The target is an archaeal HTH dtxR-type domain-containing protein.

Target sequence: MKKETSRLEDYLEAIYRLSHDKGYASTVDLSDMLQVKPPTVSTMVGNLAKKGYLVHEPYRGMKLTEKGEKVARSVISRHGIISEFLSLIGVEEVTAHQDTEGIEHYIQPITVHKIAKLVEFLRKNPKQMKAIRDYIEG

Starting nanobody, numbered sequentially along the chain: QVQLVESGGGLVQPGGRLRLSCAASGFLFGIYGMQWYRQSPGTERELVAAITPLFGVTDYGDSVKGRFTISRDNAKTTVYLEMNSLKPEDTATYYCSARGRIFEYWGRGTQVTVSS

Co-folded model of the target and the binder:
């Protein structure tokens, strides 16, 4: 079950990606990427602008504000950290992706931060990582 | 825009080796997990190998463990599949895919045929 903030997060991530790929984001691009009809995209973009996540640039579409970029990077980072943790402990790719989708909207930032630190430690310490994997598989 | 282009497929004898490449463009490669899938006629597509974007954690299908190796080069935005000790059962179309939080992209595939 997705929260309303999950939908907002999808838009911000898509705008972030388009901005890095093309230098700008348009309603047409968002409609295509998110598989949502243009009027619905326009409504959401308007709401995001009111909330300070993006601005309209005349004749160039839309651009994320600093606030919007922070959310987009956070969403991307959160998903990546949870997914990498599950893969690290031996959860196969498809299951790890599905479980990340189920977890990411309910996990608190502090928990994600702790997981990130653990994964970073294990990546830098191959002997400890091998010992953990051997025990889990064992 | 988004492109995943597989190459390196072909005809090879049992016990042989091949190296597949997947050149990627048009997306933020460094935040996507990369996978190789394969499919033979009349079967469902199956995962061959996967590699995570941040720490390079790999996963393999049971039938290819120990024989295949996935790797990625973020500077070249390319993912590889080294295939050793090839068997007739490895004959399939091999697809490169990229999976992020929202978006998933697929290549058109490259044929690998293992026969004597």

All structures and binding outcomes described here were predicted by computation rather than measured.

## Design 1

The nanobody's CDR2 was changed from T to S at position 52. The starting design had no reliable placement on the target, so the contacts of T52 were unknown. The substitution was predicted to be deleterious. The variant was not reliably placed either, leaving the result unexplained.

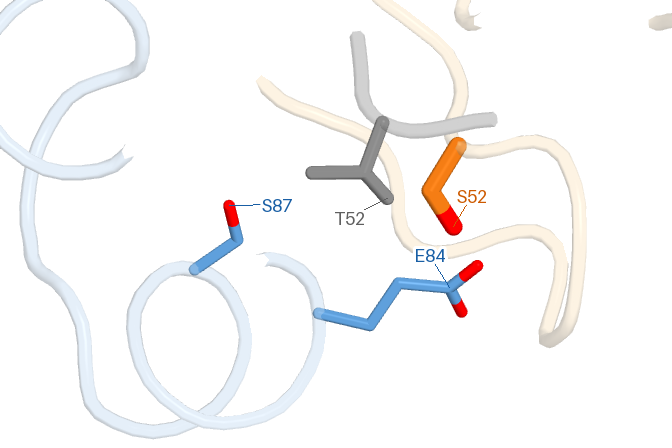
T to S at position 52 near target E84 and S87, with the old side chain in gray, the new one in orange and target residues in blue. Only one of the repeated predictions is pictured each time, with dashes for its possible hydrogen bonds; the discussion ignores those that don't recur across predictions.

## Design 2

The starting design was next changed from Y to W at position 105, a CDR3 site with no established contacts. The larger ring was predicted to be deleterious. Its binding mode remained uncertain, so no cause could be assigned.

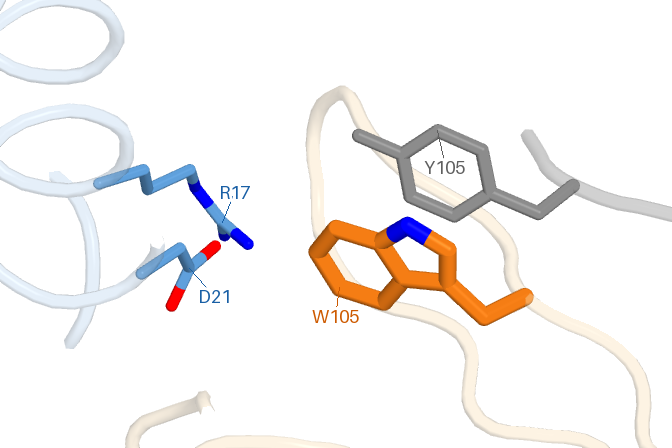
Y to W at position 105, with target R17 and D21.

## Design 3

Changing F to G at position 55 removed a CDR2 side chain whose partners were still unknown. The prediction was again deleterious. Glycine gives up hydrophobic surface and loosens a loop, but without a dependable model of the complex, neither effect could be confirmed.

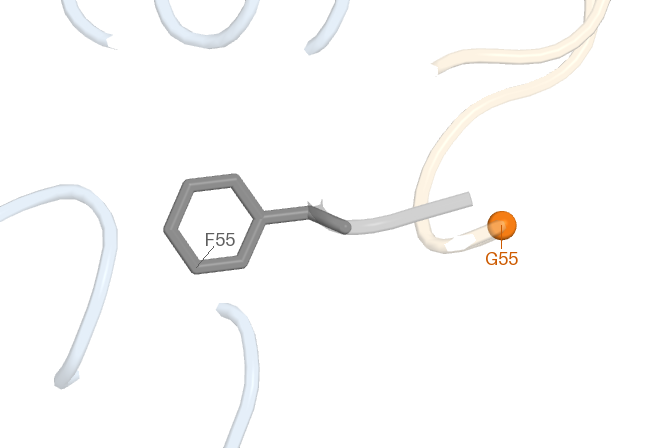
F to G at position 55, with the old binder laid onto the new pose and no target residue near enough to draw.

## Design 4

Y to K at position 105 put a flexible, charged side chain in place of a ring with no defined partner. This was predicted to be deleterious, and the docking stayed ambiguous. The starting design remained the current lead.

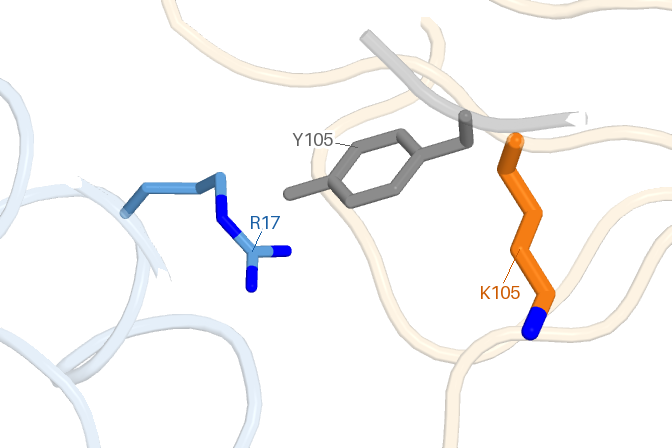
Y to K at position 105, with target R17.

## Design 5

In CDR1, I to T at position 31 added a hydroxyl at another site without known contacts. It was predicted to be beneficial, and this design became the current lead.

A credible interface now emerged, with T31 hydrogen bonding to target R17 and resting against target I76. Threonine probably suited this mixed surface because it offers both a polar group and a methyl.

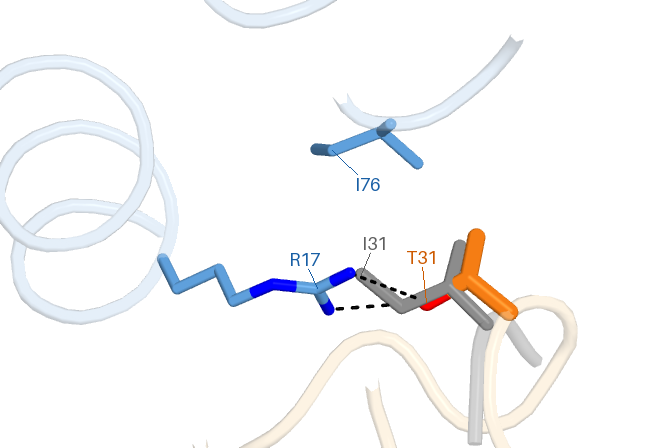
I to T at position 31, with target R17 and I76.

## Design 6

CDR3 was changed from R to H at position 99. The arginine had lain against target E93 and H97, forming a salt bridge with E93. The substitution was predicted to be deleterious and was dropped. The complex became uncertain again, plausibly because histidine, shorter and mostly uncharged, could not maintain the bridge.

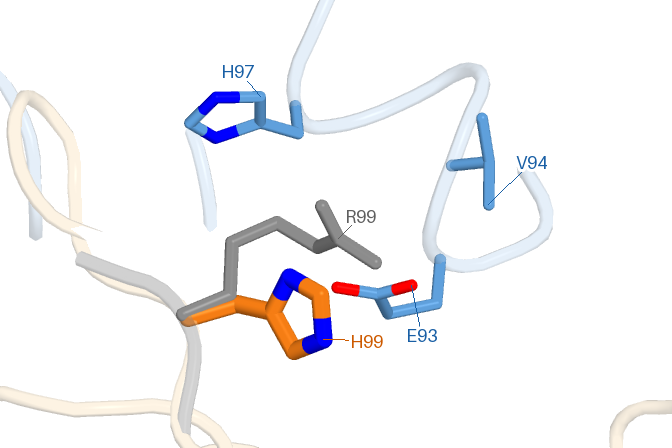
R to H at position 99, with the variant laid onto the earlier design's pose beside target E93, V94 and H97.

## Design 7

F to Y at position 103 extended a CDR3 ring that had touched target A14, R17 and M33. The added hydroxyl was predicted to be deleterious, and the current lead stood. No trustworthy pose remained to show why, though the longer ring may have been hard to accommodate.

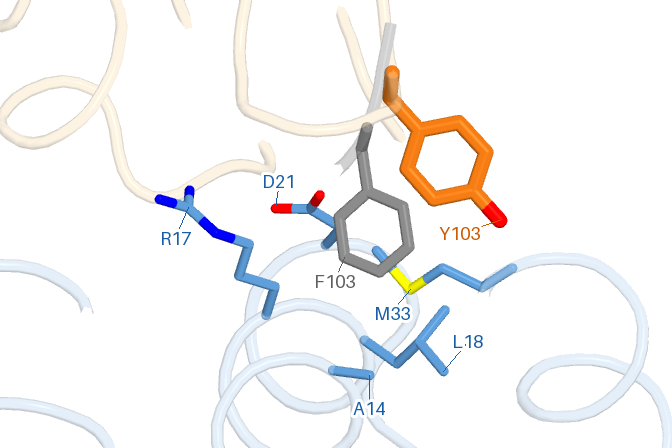
F to Y at position 103, with target A14, R17, D21 and M33.

## Design 8

Two substitutions came together: T to V at position 31 and P to L at position 53. T31 had contacted target R17 and I76, while P53 only grazed target E84. The pair was predicted to be strongly deleterious and was discarded.

The nanobody lost its defined placement. Valine lacks the hydroxyl likely needed to bond with R17, but the leucine could equally have contributed.

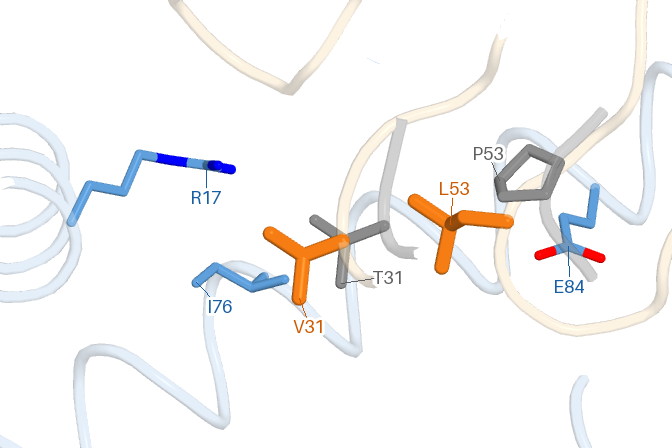
T to V at position 31 and P to L at position 53, with target R17, I76 and E84.

## Design 9

The next substitution was T to Y at position 52, where the threonine had touched and hydrogen bonded to target E84. Predicted to be beneficial, it joined the current lead.

Y52 gave up that bond but spread across target S83, E84 and S87. Nanobody L54 shifted from target E84 to I81, and F55 from target R123 to A116. Framework Y37 gained a hydrogen bond to target E93, while nanobody A50 lost touch with it. The broad ring probably covered this helix better than a small side chain could.

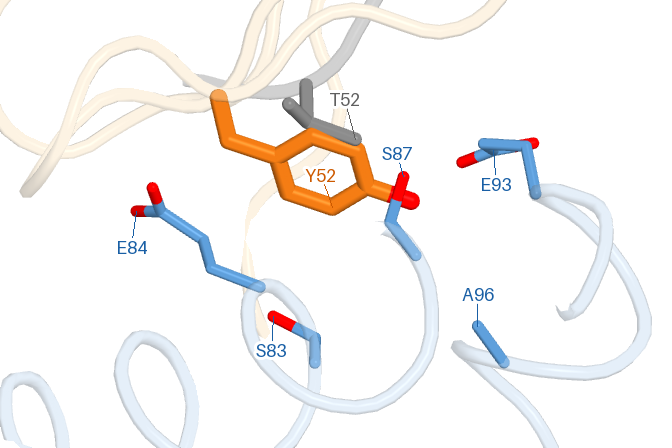
T to Y at position 52, with target S83, E84, S87 and E93.

## Design 10

F to D at position 103 put a small acid in place of the ring lying against target R17 and M33. The change was predicted to be beneficial and was carried forward.

D103 only brushed those residues, and nanobody R101 lost a hydrogen bond to target H105, so the contacts did not explain the gain. A negative charge near R17 may have suited the site better than either aromatic residue.

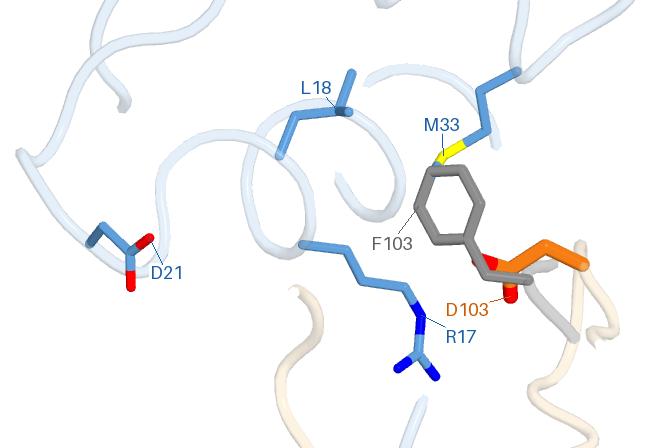
F to D at position 103, with target R17, L18, D21 and M33.

## Design 11

This design combined V to I at position 57 with E to R at position 104. V57 had touched target E84, S87, L88 and R123, whereas the nanobody's E104 had no consistent partner. Together they were predicted to be beneficial, and both entered the current lead.

I57 reached target V119 in place of R123, and R104 formed a salt bridge with target E93. A backbone hydrogen bond from nanobody T58 to target R133 appeared as one from G56 to target R123 disappeared. Nanobody K65 also no longer sat near the like-charged R133. Better hydrophobic filling and better charge pairing were both plausible, but their shares could not be separated.

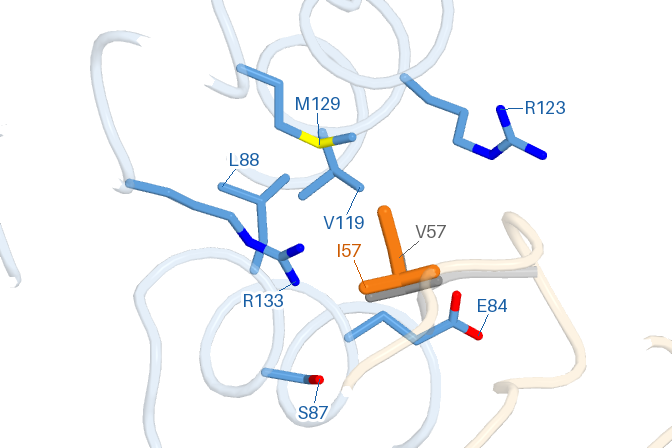
V to I at position 57, with target S87, L88, V119 and R123.

## Design 12

Y to T at position 52 restored the original residue, removing the ring from target S83, E84 and S87. The reversal was predicted to be deleterious, so tyrosine stayed.

T52 recovered its hydrogen bond to E84, but nanobody Y37 lost its bond to target E93 and L54 left target I81. This supported the inference that broad coverage, and the accompanying fit of neighboring residues, outweighed the threonine's bond.

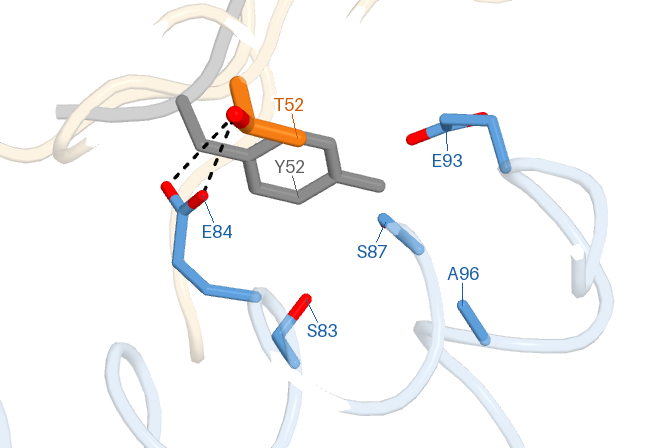
Y to T at position 52, with target S83, E84, S87 and E93.

## Design 13

In CDR1, Y to D at position 32 replaced a residue that both leaned on target R17 and hydrogen bonded to it. A strongly deleterious effect was predicted, and the design was set aside.

D32 did form a salt bridge with R17. However, the ring's packing was gone, nanobody L47 and R99 no longer nestled against target E93, and R101 lost packing with target E104. Charge pairing apparently could not replace an aromatic face against the arginine.

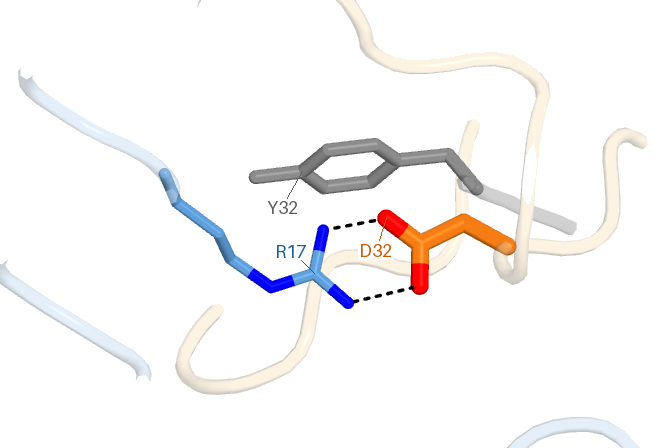
Y to D at position 32, with target R17.

## Design 14

F to L at position 27 was paired with P to S at position 53. The old residues had made only glancing contact with target H20 and E84, respectively. This combination was predicted to be beneficial and became the current lead.

L27 still only skimmed H20, but S53 and I57 both gained backbone hydrogen bonds to E84. Unlike proline, serine has a backbone NH to donate, which may have helped CDR2 close around the acid. Neither substitution was tested alone, so the credit remained shared.

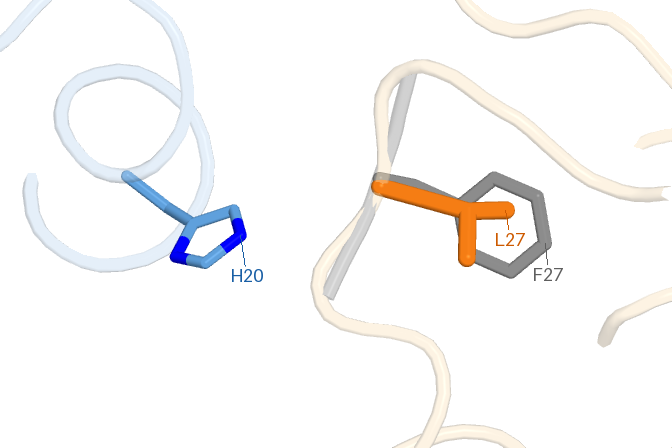
F to L at position 27, with target H20.

## Design 15

Here Y to Q at position 32 accompanied L to V at position 54. Y32 had held target R17, while L54 had covered target G80 and I81 and made a backbone hydrogen bond to E84. The result was predicted to be strongly deleterious, and neither was kept.

Q32 scarcely reached R17, and V54 kept G80 and the backbone bond but lost I81. The nanobody's Q35 and Y37 also let go of target E93. New CDR3 contacts with target L34, Q35 and H97 evidently did not compensate. Either shortened side chain could have been responsible.

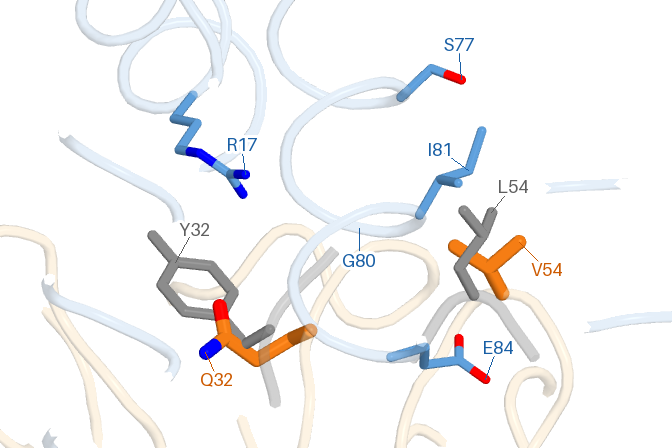
L to V at position 54 and Y to Q at position 32, with target R17, G80, I81 and E84.

## Design 16

T to I at position 31 was combined with I to F at position 57. T31 had contacted target R17 and I76, and I57 had sat among target E84, S87, L88, V119 and R123. These substitutions were predicted to be strongly deleterious, leaving the current lead unchanged.

I31 touched both former partners but made no hydrogen bond. F57 reached target M129 while losing S87, R123 and its backbone bond to E84. The links from nanobody T58 to target R133 and from R104 to target E93 also broke. The missing hydroxyl, an oversized ring or both may have been the cause.

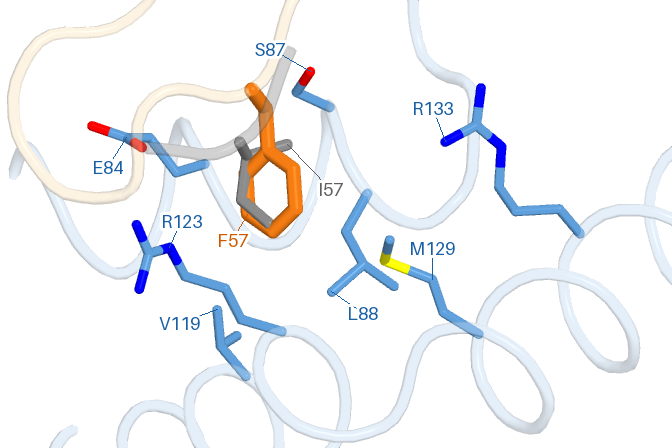
I to F at position 57, with target E84, S87, L88, V119 and M129.

## Design 17

Y to T at position 32 came with F to V at position 55. Y32 had engaged target R17. F55 had lain against target I81, E84, A116, V119 and E120, with backbone hydrogen bonds to E84 and R123. The pair was predicted to be strongly deleterious and was rejected.

T32 made only marginal contact with R17. V55 kept the backbone bonds, but its packing shrank to V119 and R123. New salt bridges, from nanobody D59 to target R133 and from R101 to target E101, apparently could not offset the loss of the rings, whose separate costs were unresolved.

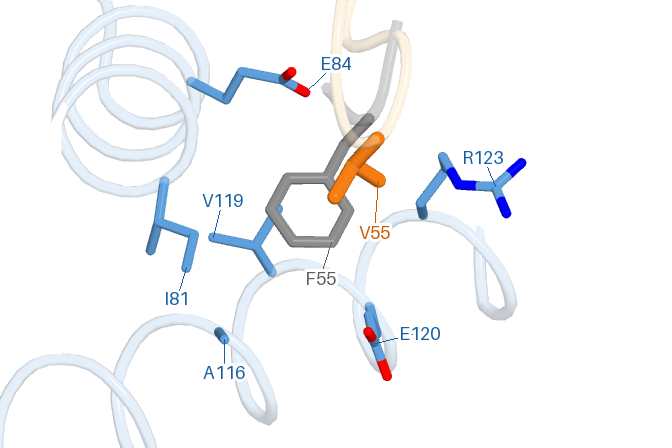
F to V at position 55, with target I81, E84, A116, V119 and E120.

## What the predictions favor

Design 14 was the best overall, with a confidently modelled interface and far better predicted binding than the start. It carried L27, T31, Y52, S53, I57, D103 and R104.

Final sequence: QVQLVESGGGLVQPGGRLRLSCAASGLLFGTYGMQWYRQSPGTERELVAAIYSLFGITDYGDSVKGRFTISRDNAKTTVYLEMNSLKPEDTATYYCSARGRIDRYWGRGTQVTVSS

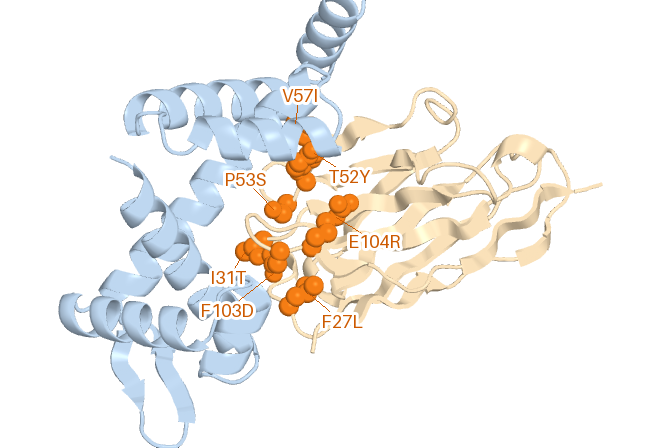
The final complex, with the target in pale blue, the binder in pale orange and side chains that differ from the start as orange spheres.

Around target E84, the predictions favored a CDR2 that offered backbone hydrogen bonds from S53 through I57. Its side chains covered the surrounding helices: a broad Y52 over target S83 and S87, L54 and aromatic F55 against target I81, and a medium-sized aliphatic I57 beside target L88 and V119.

Target R17 was best served by the binder's small hydroxyl-bearing T31, aromatic Y32 and acidic D103, which formed a salt bridge with it in the final model. The target's acidic patches were matched by binder arginines. R99 and R104 paired with target E93, supported by a hydrogen bond from Y37, while R101 paired with target D10, E13 and E104.

The predictions argued against removing the rings at binder positions 32, 52 and 55, or replacing R99 with histidine. Purely hydrophobic residues at 31, aromatics at 103, and W or K at 105 also fared worse. Valine at 54 and phenylalanine at 57 were suspect, though tested only in pairs. Above all, a new hydrogen bond or salt bridge was not predicted to pay when it cost a well-seated aromatic ring.